# Reading a nanobody interface on SlyA, residue by residue

Target, the transcriptional regulator SlyA from Shimia (possibly one domain of it): MAKSPKIFLLMNRAHAAMTRAVEQKTQALAGLSMPQLGVLALLSQKDGQAVSDMAQALSMRKSSLSGLIDRMGERGFVRRMRGAEDGRIVRIFLEPSALDLVRRVDPLVRTANARLLDGFTEAEQAVIGRFLMHIADQAEEIIAAVPVSEQEKAE

Starting nanobody (VHH): QVQLVESGGGSVQAGGSLRLSCAASGQTDSIGYMGWFRQAPGKEREGVAALNTYSLRTYYADSVKGRFTVSLDNAKNTVYLQMNSLKPEDTALYYCAAQLLFYKPRRLGNNYNYWGQGTQVTVSA

Co-folded model of the target and the binder:
Amino acid sequence: MAKSPKIFLLMNRAHAAMTRAVEQKTQALAGLSMPQLGVLALLSQKDGQAVSDMAQALSMRKSSLSGLIDRMGERGFVRRMRGAEDGRIVRIFLEPSALDLVRRVDPLVRTANARLLDGFTEAEQAVIGRFLMHIADQAEEIIAAVPVSEQEKAE
Amino acid sequence: QVQLVESGGGSVQAGGSLRLSCAASGQTDSIGYMGWFRQAPGKEREGVAALNTYSLRTYYADSVKGRFTVSLDNAKNTVYLQMNSLKPEDTALYYCAAQLLFYKPRRLGNNYNYWGQGTQVTVSA
Repeated sequence: MAKSPKIFLLMNRAHAAMTRAVEQKTQALAGLSMPQLGVLALLSQKDGQAVSDMAQALSMRKSSLSGLIDRMGERGFVRRMRGAEDGRIVRIFLEPSALDLVRRVDPLVRTANARLLDGFTEAEQAVIGRFLMHIADQAEEIIAAVPVSEQEKAE
Repeated sequence: QVQLVESGGGSVQAGGSLRLSCAASGQTDSIGYMGWFRQAPGKEREGVAALNTYSLRTYYADSVKGRFTVSLDNAKNTVYLQMNSLKPEDTALYYCAAQLLFYKPRRLGNNYNYWGQGTQVTVSA
């Protein structure tokens, strides 16, 4: 019986399990890897995003994302375009084939999300969402404030 | 895509109150943050207030703390800015902005994903 949840351990286990399950499903349906799915998800919410912003959102090195974008471009899923006003900013756009793919995958993701929440009340689901966003928003500040020595604690 | 429509702007005497509304439509499930910004003539746009749509944590510019309150009505997909004790320096074009879930929160920073067209607030002495 758990008295106090081990947040770091539980989140790592949950993330790994969900990631493996989603990738297996989308690989079987559409031949998509998790990084590819991430790119499609970002661009389906807002097309024409800068590579640097996308890399930050996906927690990827910019160089790794750039290589992934090149490979997705060779497959006809995305295209790179430079901004008319600032040629230093390269933006990524979905091609029509990728839009069709996103439309086929979206119902699967929504159904999976609903099933993952099944068995929790509306109030519990609200707390889950609140907690996850709190961690996403505040974790760096909270953890950075944890003392690493007695001298630092006394300050 | 997300569309944002502000309303509630107008003219008011110093010391008065106004409530701005921002109705969001489209893919609103993907919004993680909503913010209010303002731009006076000849000045850069500045963050006024922001709200995390899940945790409901709020952030305010120092110049408006204690006078402005941001709130969310999830049922209507609408964020509000209650502005009390208004001053002439609050005169500006007020913008609603939305940040998507996948992006790090910008709180009062200007790099939000979606923007409304703005609503004018004028505070006379």

SlyA belongs to the MarR family of DNA-binding regulators. The nanobody's residues are numbered sequentially along the chain, not by an antibody scheme. Every structure and every verdict on binding below was computed; nothing here was measured at the bench.

The site is mostly helical. One stretch of the target, Gly38 to Leu58, offers a greasy surface (Ala41, Leu42, Ala57, Leu58) edged with polar Gln45, Gln49 and Asp53. A second, Gly129 to Glu141, offers Met133, His134, Gln138 and two acids, Asp137 and Glu141. In the starting model, the binder's CDR3 covered the first stretch and reached the acids through Arg107, while CDR1 and CDR2 sat mainly on the second.

## The CDR2 loop and the aromatic at 102

The first mutant was Tyr54Arg/Phe102Leu/Arg106Lys. In the starting design, Tyr54 packed on the target's Gly129 and Met133, Phe102 lay on Ala41, Leu42 and Gln45, and Arg106 only grazed Gln56. Tyr54Arg/Phe102Leu/Arg106Lys vs. the working design, predicted binding: large advantage to the working design, which stayed as it was. The model gave no reliable placement for the new side chains, so there are no contacts to compare. A plausible reason is the loss of two aromatic surfaces at once, though the mutations can't be separated.

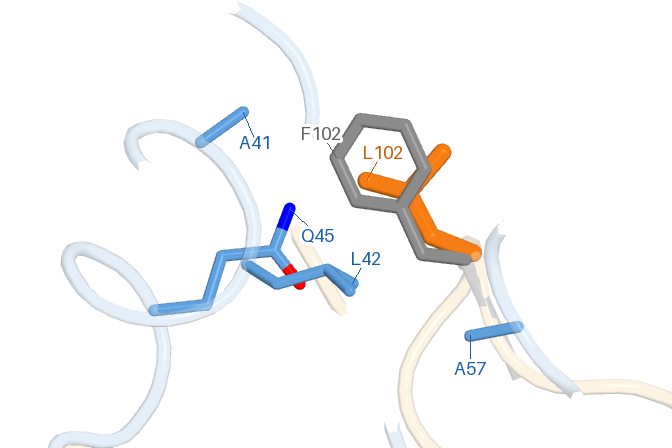
Close-up of Phe102Leu with the target's Ala41, Leu42, Gln45 and Ala57; the old side chain is gray, the new one orange and the target blue. The close-ups each come from a single predicted structure, whose polar contacts are dashed; the text goes by what most predictions agree on, which may be fewer bonds.

Next came Ser55Ala/Arg57His/Phe102Trp, also built on the starting design. Ser55 skimmed the target's Arg130, Arg57 lay against Gln138, and Phe102 had the contacts described above. The model said this mutant strengthens the interface with the target, and it became the working design. Trp102 kept Phe102's contacts, added Leu58 and hydrogen-bonded to Gln45. His57 packed on His134 and Gln138 and hydrogen-bonded to Asp137 and Gln138, while Ala55 settled on Met133 and His134. Arg107 lost a hydrogen bond to the backbone of Asp137. The larger aromatic at 102 probably helped, but the credit is shared.

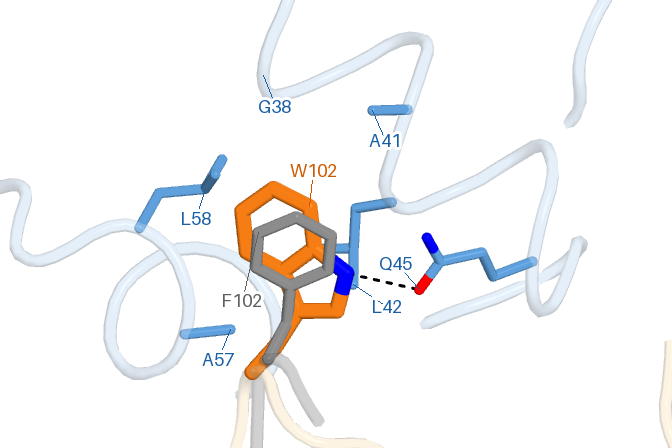
Close-up of Phe102Trp with the target's Gly38, Ala41, Leu42, Gln45, Ala57 and Leu58.

## Around Met133 and the acidic pair

The next mutant was Tyr33Met/Tyr54Arg/Arg107Met. Tyr33 packed on the target's Met133, Tyr54 on Gly129 and Met133, and Arg107 formed salt bridges with Asp137 and Glu141. Once these three were made, the predicted interaction with the target was badly undermined, and the working design was kept. No dependable contacts could be read for the new residues. Methionine carries no charge, so it can't replace Arg107's salt bridges; that may be part of the answer.

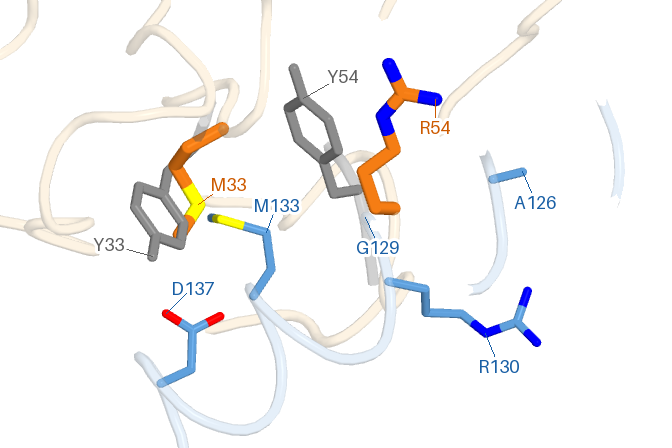
Close-up of Tyr54Arg and Tyr33Met with the target's Ala126, Gly129, Arg130, Met133 and Asp137.

Gly32Pro/His57Phe/Arg107Met followed. Gly32 made only slight contact with Met133, His57 packed on His134 and Gln138 while hydrogen-bonding to Asp137 and Gln138, and Arg107 held the two acids. Logged: predicted affinity for the target much worsened, so nothing was carried forward. Again the model left the new contacts unresolved. Phenylalanine is aromatic like histidine but can't form side-chain hydrogen bonds, and Arg107's charge was gone too, so both polar links to this patch were probably lost.

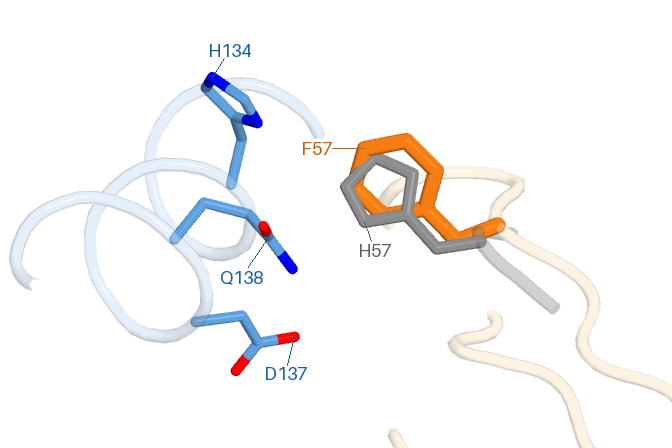
Close-up of His57Phe with the target's His134, Asp137 and Gln138.

## Leu100, Trp102 and Tyr103 over the first helices

The mutant His57Arg/Leu100Gly/Trp102Phe came next. His57 and Trp102 had the contacts already described, and Leu100 packed on the target's Gln45. His57Arg/Leu100Gly/Trp102Phe vs. the working design, predicted binding: advantage to the working design, which was retained. Arg57 kept a hydrogen bond to His134 and packing on Gln138, but not the bonds to Asp137 and Gln138. Gly100 had no lasting contact, and Phe102 reached only Ala41 and Leu42. Less side-chain surface at 100 and 102 is a likely contributor.

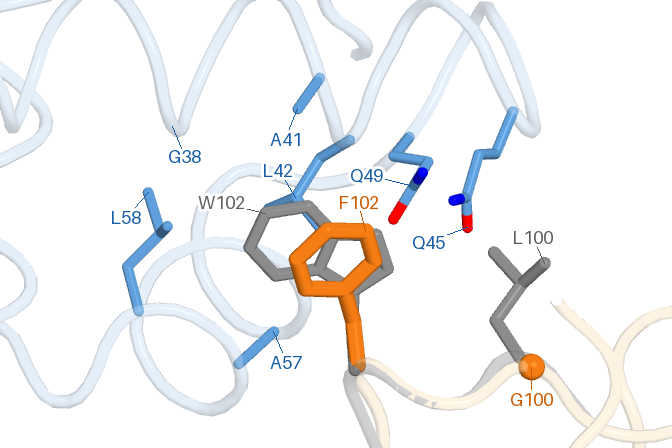
Close-up of Trp102Phe and Leu100Gly with the target's Gly38, Ala41, Leu42, Gln45, Gln49, Ala57 and Leu58.

Then came Asp29Ile/His57Gln/Tyr103Phe. Asp29 formed a salt bridge with the target's Arg110, His57 bridged His134, Asp137 and Gln138, and Tyr103 hydrogen-bonded to Gln49 while packing on Asp53 and Ala57. The model said this mutant greatly weakens the interface with the target, and the working design stood. Ile29 found no stable partner and Gln57 just brushed Gln138. Phe103 packed on Gln49, Asp53 and Ala57 without the hydrogen bond. Losing the charge pair at 29 and most of the contact at 57 probably mattered, though this mutant can't rank the three changes.

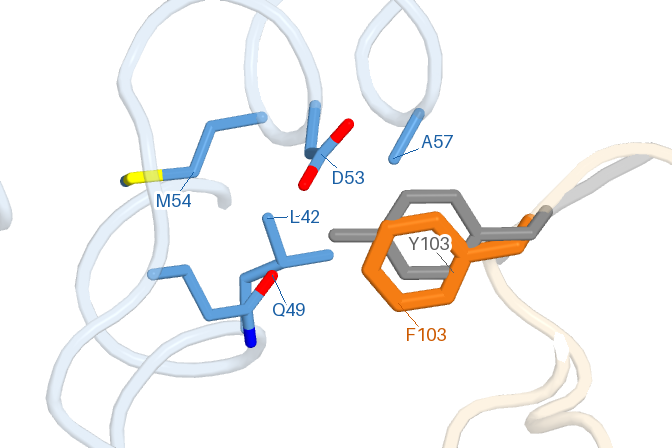
Close-up of Tyr103Phe with the target's Leu42, Gln49, Asp53, Met54 and Ala57.

The same change at 103 was then tried in different company: Tyr33Phe/Leu56Gly/Tyr103Phe. Tyr33 packed on Met133, Leu56 had no steady contact, and Tyr103 was as before. Once these were made, the interaction with the target was strengthened, by prediction, and this mutant became the working design. Phe103 packed on Leu42, Gln49, Asp53 and Ala57. Phe33 moved its packing to Asp137, and Asn52 gained a hydrogen bond to the backbone of Met133. Dropping a hydroxyl suits greasy neighbours such as Leu42 and Ala57, which may have outweighed the lost bond to Gln49.

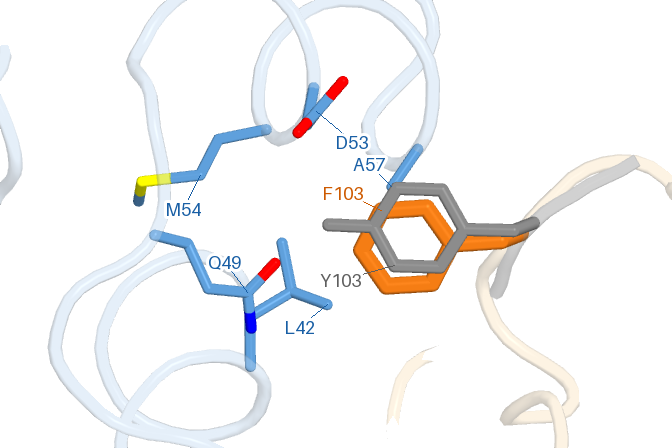
Close-up of Tyr103Phe with the target's Leu42, Gln49, Asp53, Met54 and Ala57.

## The rim: positions 29, 31 and 111

Asp29Ser/Ile31Leu/Asn111Asp worked at the edge. In the new working design, neither Asp29 nor Ile31 had a steady contact, and Asn111 merely skirted the target's Asp53. Logged: predicted affinity for the target maintained, about level, so the working design was left unchanged. Ser29 and Leu31 gained nothing, and Asp111 lost the slight touch on Asp53, as two negative charges would suggest. With so little contact there to begin with, a near-tie is unsurprising.

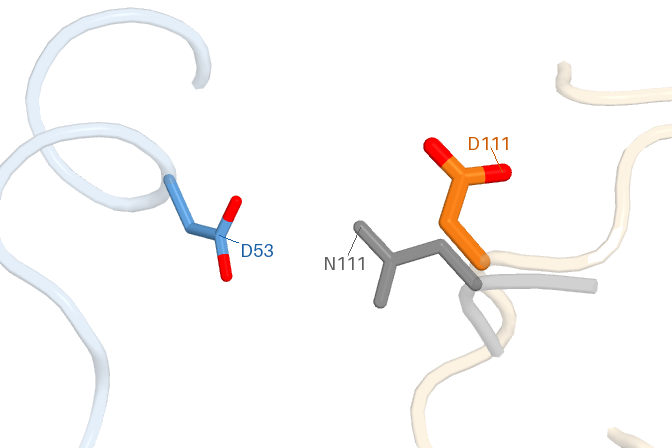
Close-up of Asn111Asp with the target's Asp53.

## Gly32, Asn52 and the Arg107 anchor

Gly32Ala/Phe103Tyr/Arg107Leu came next. Gly32 was close to Met133 without really packing, Phe103 lay over Leu42, Gln49, Asp53 and Ala57, and Arg107 paired with Asp137 and Glu141 and hydrogen-bonded to the backbone of Asp137. Gly32Ala/Phe103Tyr/Arg107Leu vs. the working design, predicted binding: large advantage to the working design, so it remained the base. The new contacts were too uncertain to read. Leucine, like methionine, offers the acids no charge, a likely but unisolated cause.

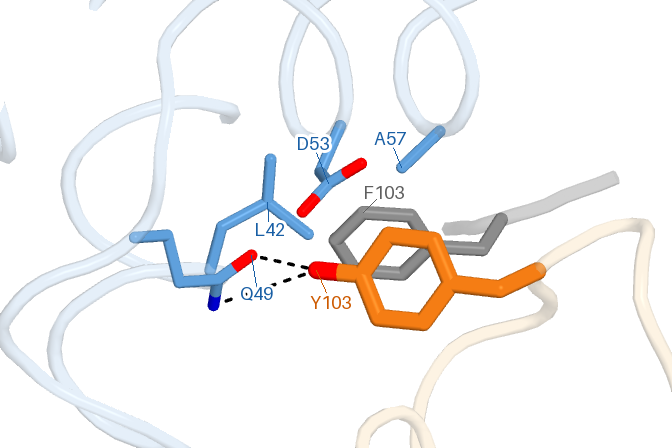
Close-up of Phe103Tyr with the target's Leu42, Gln49, Asp53 and Ala57.

A gentler swap at 107 appeared in Gln27Ser/Asn52Met/Arg107Lys. Gln27 grazed Gln45; Asn52 packed on Met133 and hydrogen-bonded to its backbone and to Asp137; Arg107 was as above. The model said this mutant greatly weakens the interface with the target, and it was not adopted. No trustworthy contacts emerged. Lysine keeps the positive charge, so charge loss can't be blamed here; methionine's inability to replace Asn52's hydrogen bonds is one possible reason.

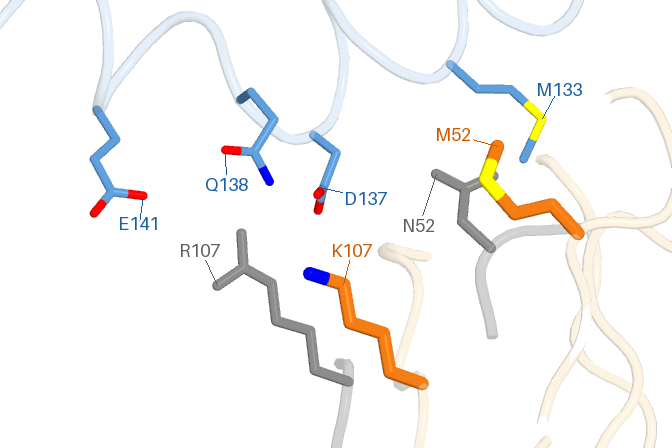
Close-up of Asn52Met and Arg107Lys with the target's Met133, Asp137, Gln138 and Glu141.

## Aromatics at 33 and 103, with neighbours

Phe33Tyr/His57Arg/Phe103Tyr put two hydroxyls back. Phe33 packed on Asp137, His57 hydrogen-bonded to His134, Asp137 and Gln138, and Phe103 lay on its usual four residues. Once these were made, the predicted interaction with the target was undermined, and the working design carried on. Tyr103 recovered its hydrogen bond to Gln49 but lost packing on Leu42. Arg57 kept only packing on Gln138, and Asn52 lost its bond to the backbone of Met133. The recovered bond evidently didn't make up for the losses in the model.

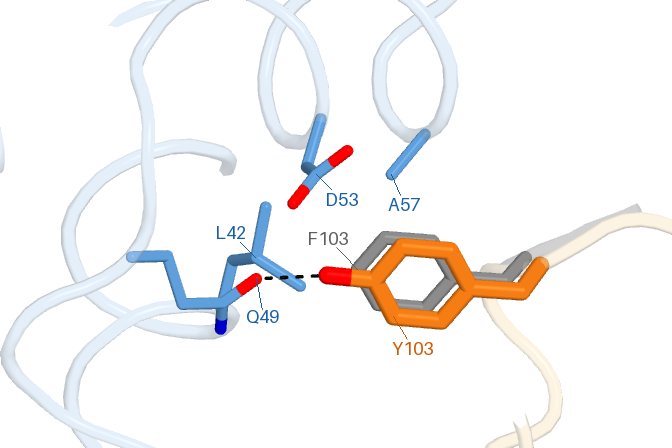
Close-up of Phe103Tyr with the target's Leu42, Gln49, Asp53 and Ala57.

Gly32Ala/Phe33Gln/Asn111Arg followed, with Gly32 near Met133, Phe33 on Asp137 and Asn111 at the edge of Asp53. Logged: predicted affinity for the target much worsened, and the working design held. Arg111 did form a salt bridge with Asp53, but Gln33 scarcely met Asp137, Ala32 added nothing, and both of Asn52's hydrogen bonds disappeared. A new charge pair at the rim apparently couldn't offset losses nearer the centre.

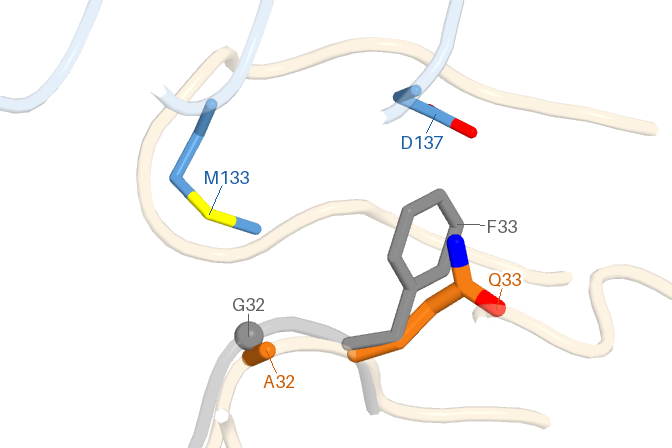
Close-up of Phe33Gln and Gly32Ala with the target's Met133 and Asp137.

The next mutant, Gly32Met/His57Tyr/Lys104Pro, changed Gly32 and His57, whose contacts were unchanged, and Lys104, which had no steady partner. Gly32Met/His57Tyr/Lys104Pro vs. the working design, predicted binding: advantage to the working design, which was kept. Met32 packed on Met133, Ala136 and Asp137, and Pro104 on Gln56. Tyr57 kept its bond to His134 but not those to Asp137 and Gln138, and Asn52 lost its contacts with Met133. The bulk at 32 may have crowded out Asn52, though that is only an inference.

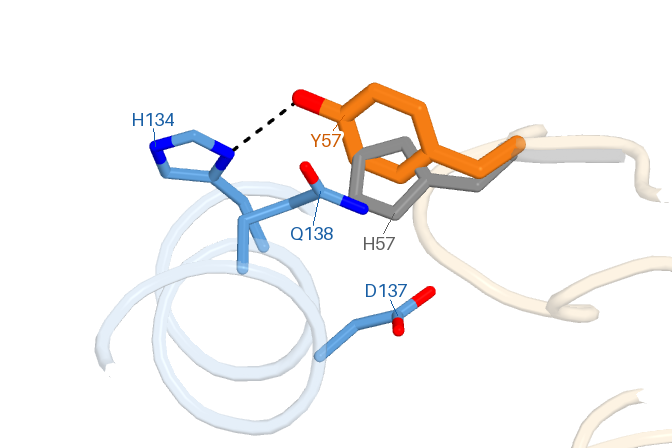
Close-up of His57Tyr with the target's His134, Asp137 and Gln138.

## Trp102 again, and the two ends of CDR3

Trp102Leu/Pro105Lys/Asn113Gln returned to CDR3. Trp102 packed on Gly38, Ala41, Leu42 and Leu58 and hydrogen-bonded to Gln45; Pro105 packed on Ala136 and Asp137; Asn113 used its backbone to hydrogen-bond to Lys46. The model said this mutant weakens the interface with the target, so it was set aside. Leu102 kept Ala41, Leu42 and Gln45 but lost the rest. Lys105 gained a hydrogen bond to the backbone of Asp137, and Gln113 kept the backbone bond to Lys46. The smaller, non-aromatic side chain at 102 is a reasonable suspect.

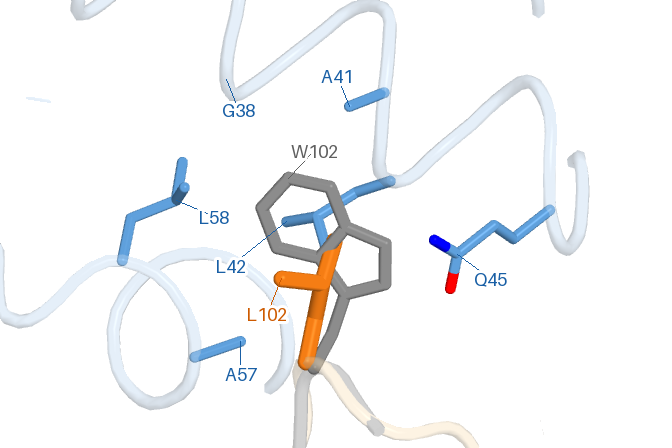
Close-up of Trp102Leu with the target's Gly38, Ala41, Leu42, Gln45, Ala57 and Leu58.

Ser30Arg/Ile31Leu/Leu101Val came next. Ser30 only brushed Gln45, Ile31 touched nothing steadily, and Leu101 packed on Met133. Once these were made, the interaction with the target was strengthened, by prediction, and the mutant became the working design. Arg30 packed on Gln45 despite sitting near the like-charged Arg110, and Val101 stayed on Met133. Arginine's longer side chain may explain the fuller contact at 30, but some packing by Asn52 and Trp102 was lost, and the contacts don't fully explain the gain.

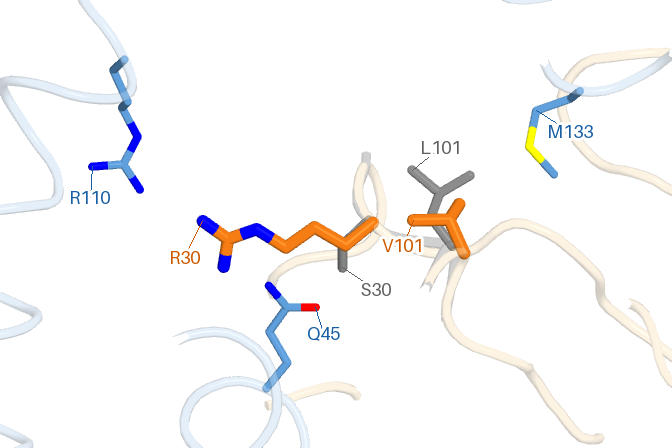
Close-up of Ser30Arg and Leu101Val with the target's Gln45, Arg110 and Met133.

Val101Phe/Arg107Glu/Tyr114His was built on that design. Val101 packed on Met133, Arg107 held Asp137 and Glu141, and Tyr114 packed on Lys46 and hydrogen-bonded to the backbone of Gln45. Logged: predicted affinity for the target much worsened, with no change to the working design. The model settled on no clear contacts. Glu107 would set a negative charge against two acids, so repulsion is a likely factor.

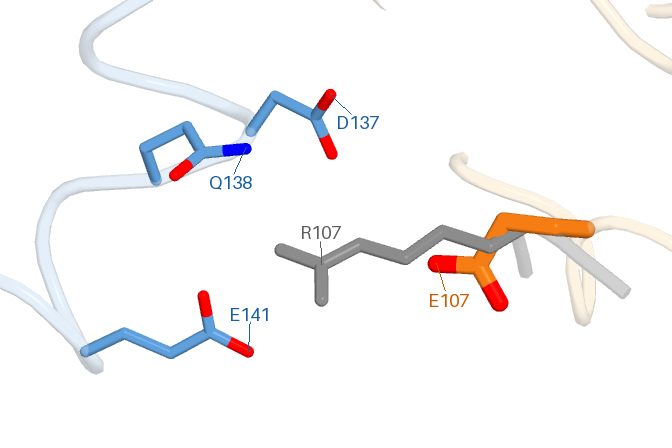
Close-up of Arg107Glu with the target's Asp137, Gln138 and Glu141.

Leu100Val/Pro105Ala/Arg107Lys then trimmed three CDR3 side chains: Leu100 on Gln45, Pro105 on Ala136 and Asp137, and Arg107 on the acids. Leu100Val/Pro105Ala/Arg107Lys vs. the working design, predicted binding: large advantage to the working design. Lys107 hardly met Asp137 or Glu141, Val100 barely reached Gln45, and Ala105 had no lasting contact. Positive charge alone evidently wasn't enough to keep the anchor in place.

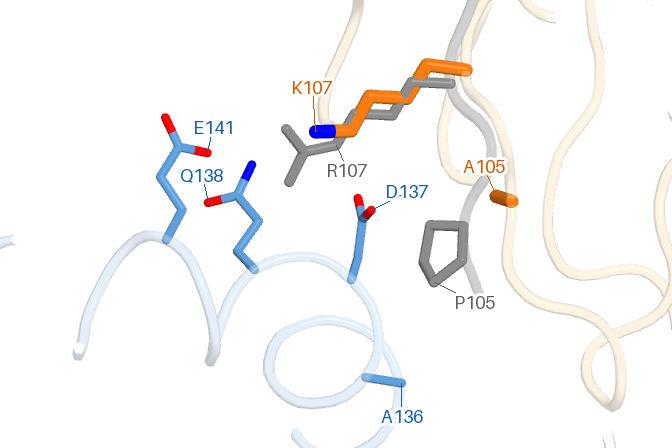
Close-up of Arg107Lys and Pro105Ala with the target's Ala136, Asp137, Gln138 and Glu141.

## The best design and what this site wants

The best design was therefore the one carrying Ser30Arg/Ile31Leu/Leu101Val on top of the earlier accepted mutations, and it was predicted to bind far better than the start.

Best design: QVQLVESGGGSVQAGGSLRLSCAASGQTDRLGFMGWFRQAPGKEREGVAALNTYAGHTYYADSVKGRFTVSLDNAKNTVYLQMNSLKPEDTALYYCAAQLVWFKPRRLGNNYNYWGQGTQVTVSA

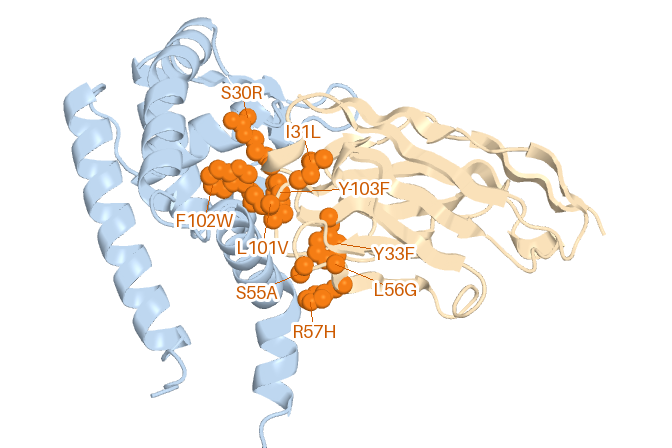
The whole final complex, target pale blue and binder pale orange, with the side chains that differ from the start as orange spheres.

The predictions favor a large aromatic at 102, against the target's Ala41, Leu42 and Leu58. Tryptophan did best there; phenylalanine and leucine both accompanied losses. At 103 they lean toward phenylalanine over tyrosine, though it also appeared in one poor mutant.

Arg107 is the anchor to Asp137 and Glu141. Methionine, leucine, lysine and glutamate all came with large predicted losses, always alongside other changes. His57 suits the neighbouring polar patch: no replacement whose contacts could be read kept its hydrogen bonds to Asp137 and Gln138. Asn52 supports the same region through Met133's backbone and Asp137.

Around Met133, the predictions favor keeping Tyr54, a modest aliphatic residue at 101, and glycine at 32, where proline, alanine and methionine all appeared in weaker mutants. Phenylalanine looks best at 33, and leucine at 100 and proline at 105 are worth keeping.

What to avoid is a negative charge facing the acids, a shortened side chain at 102, or a rim salt bridge bought at the expense of the centre. Since the mutations came in groups, these are preferences to test one at a time.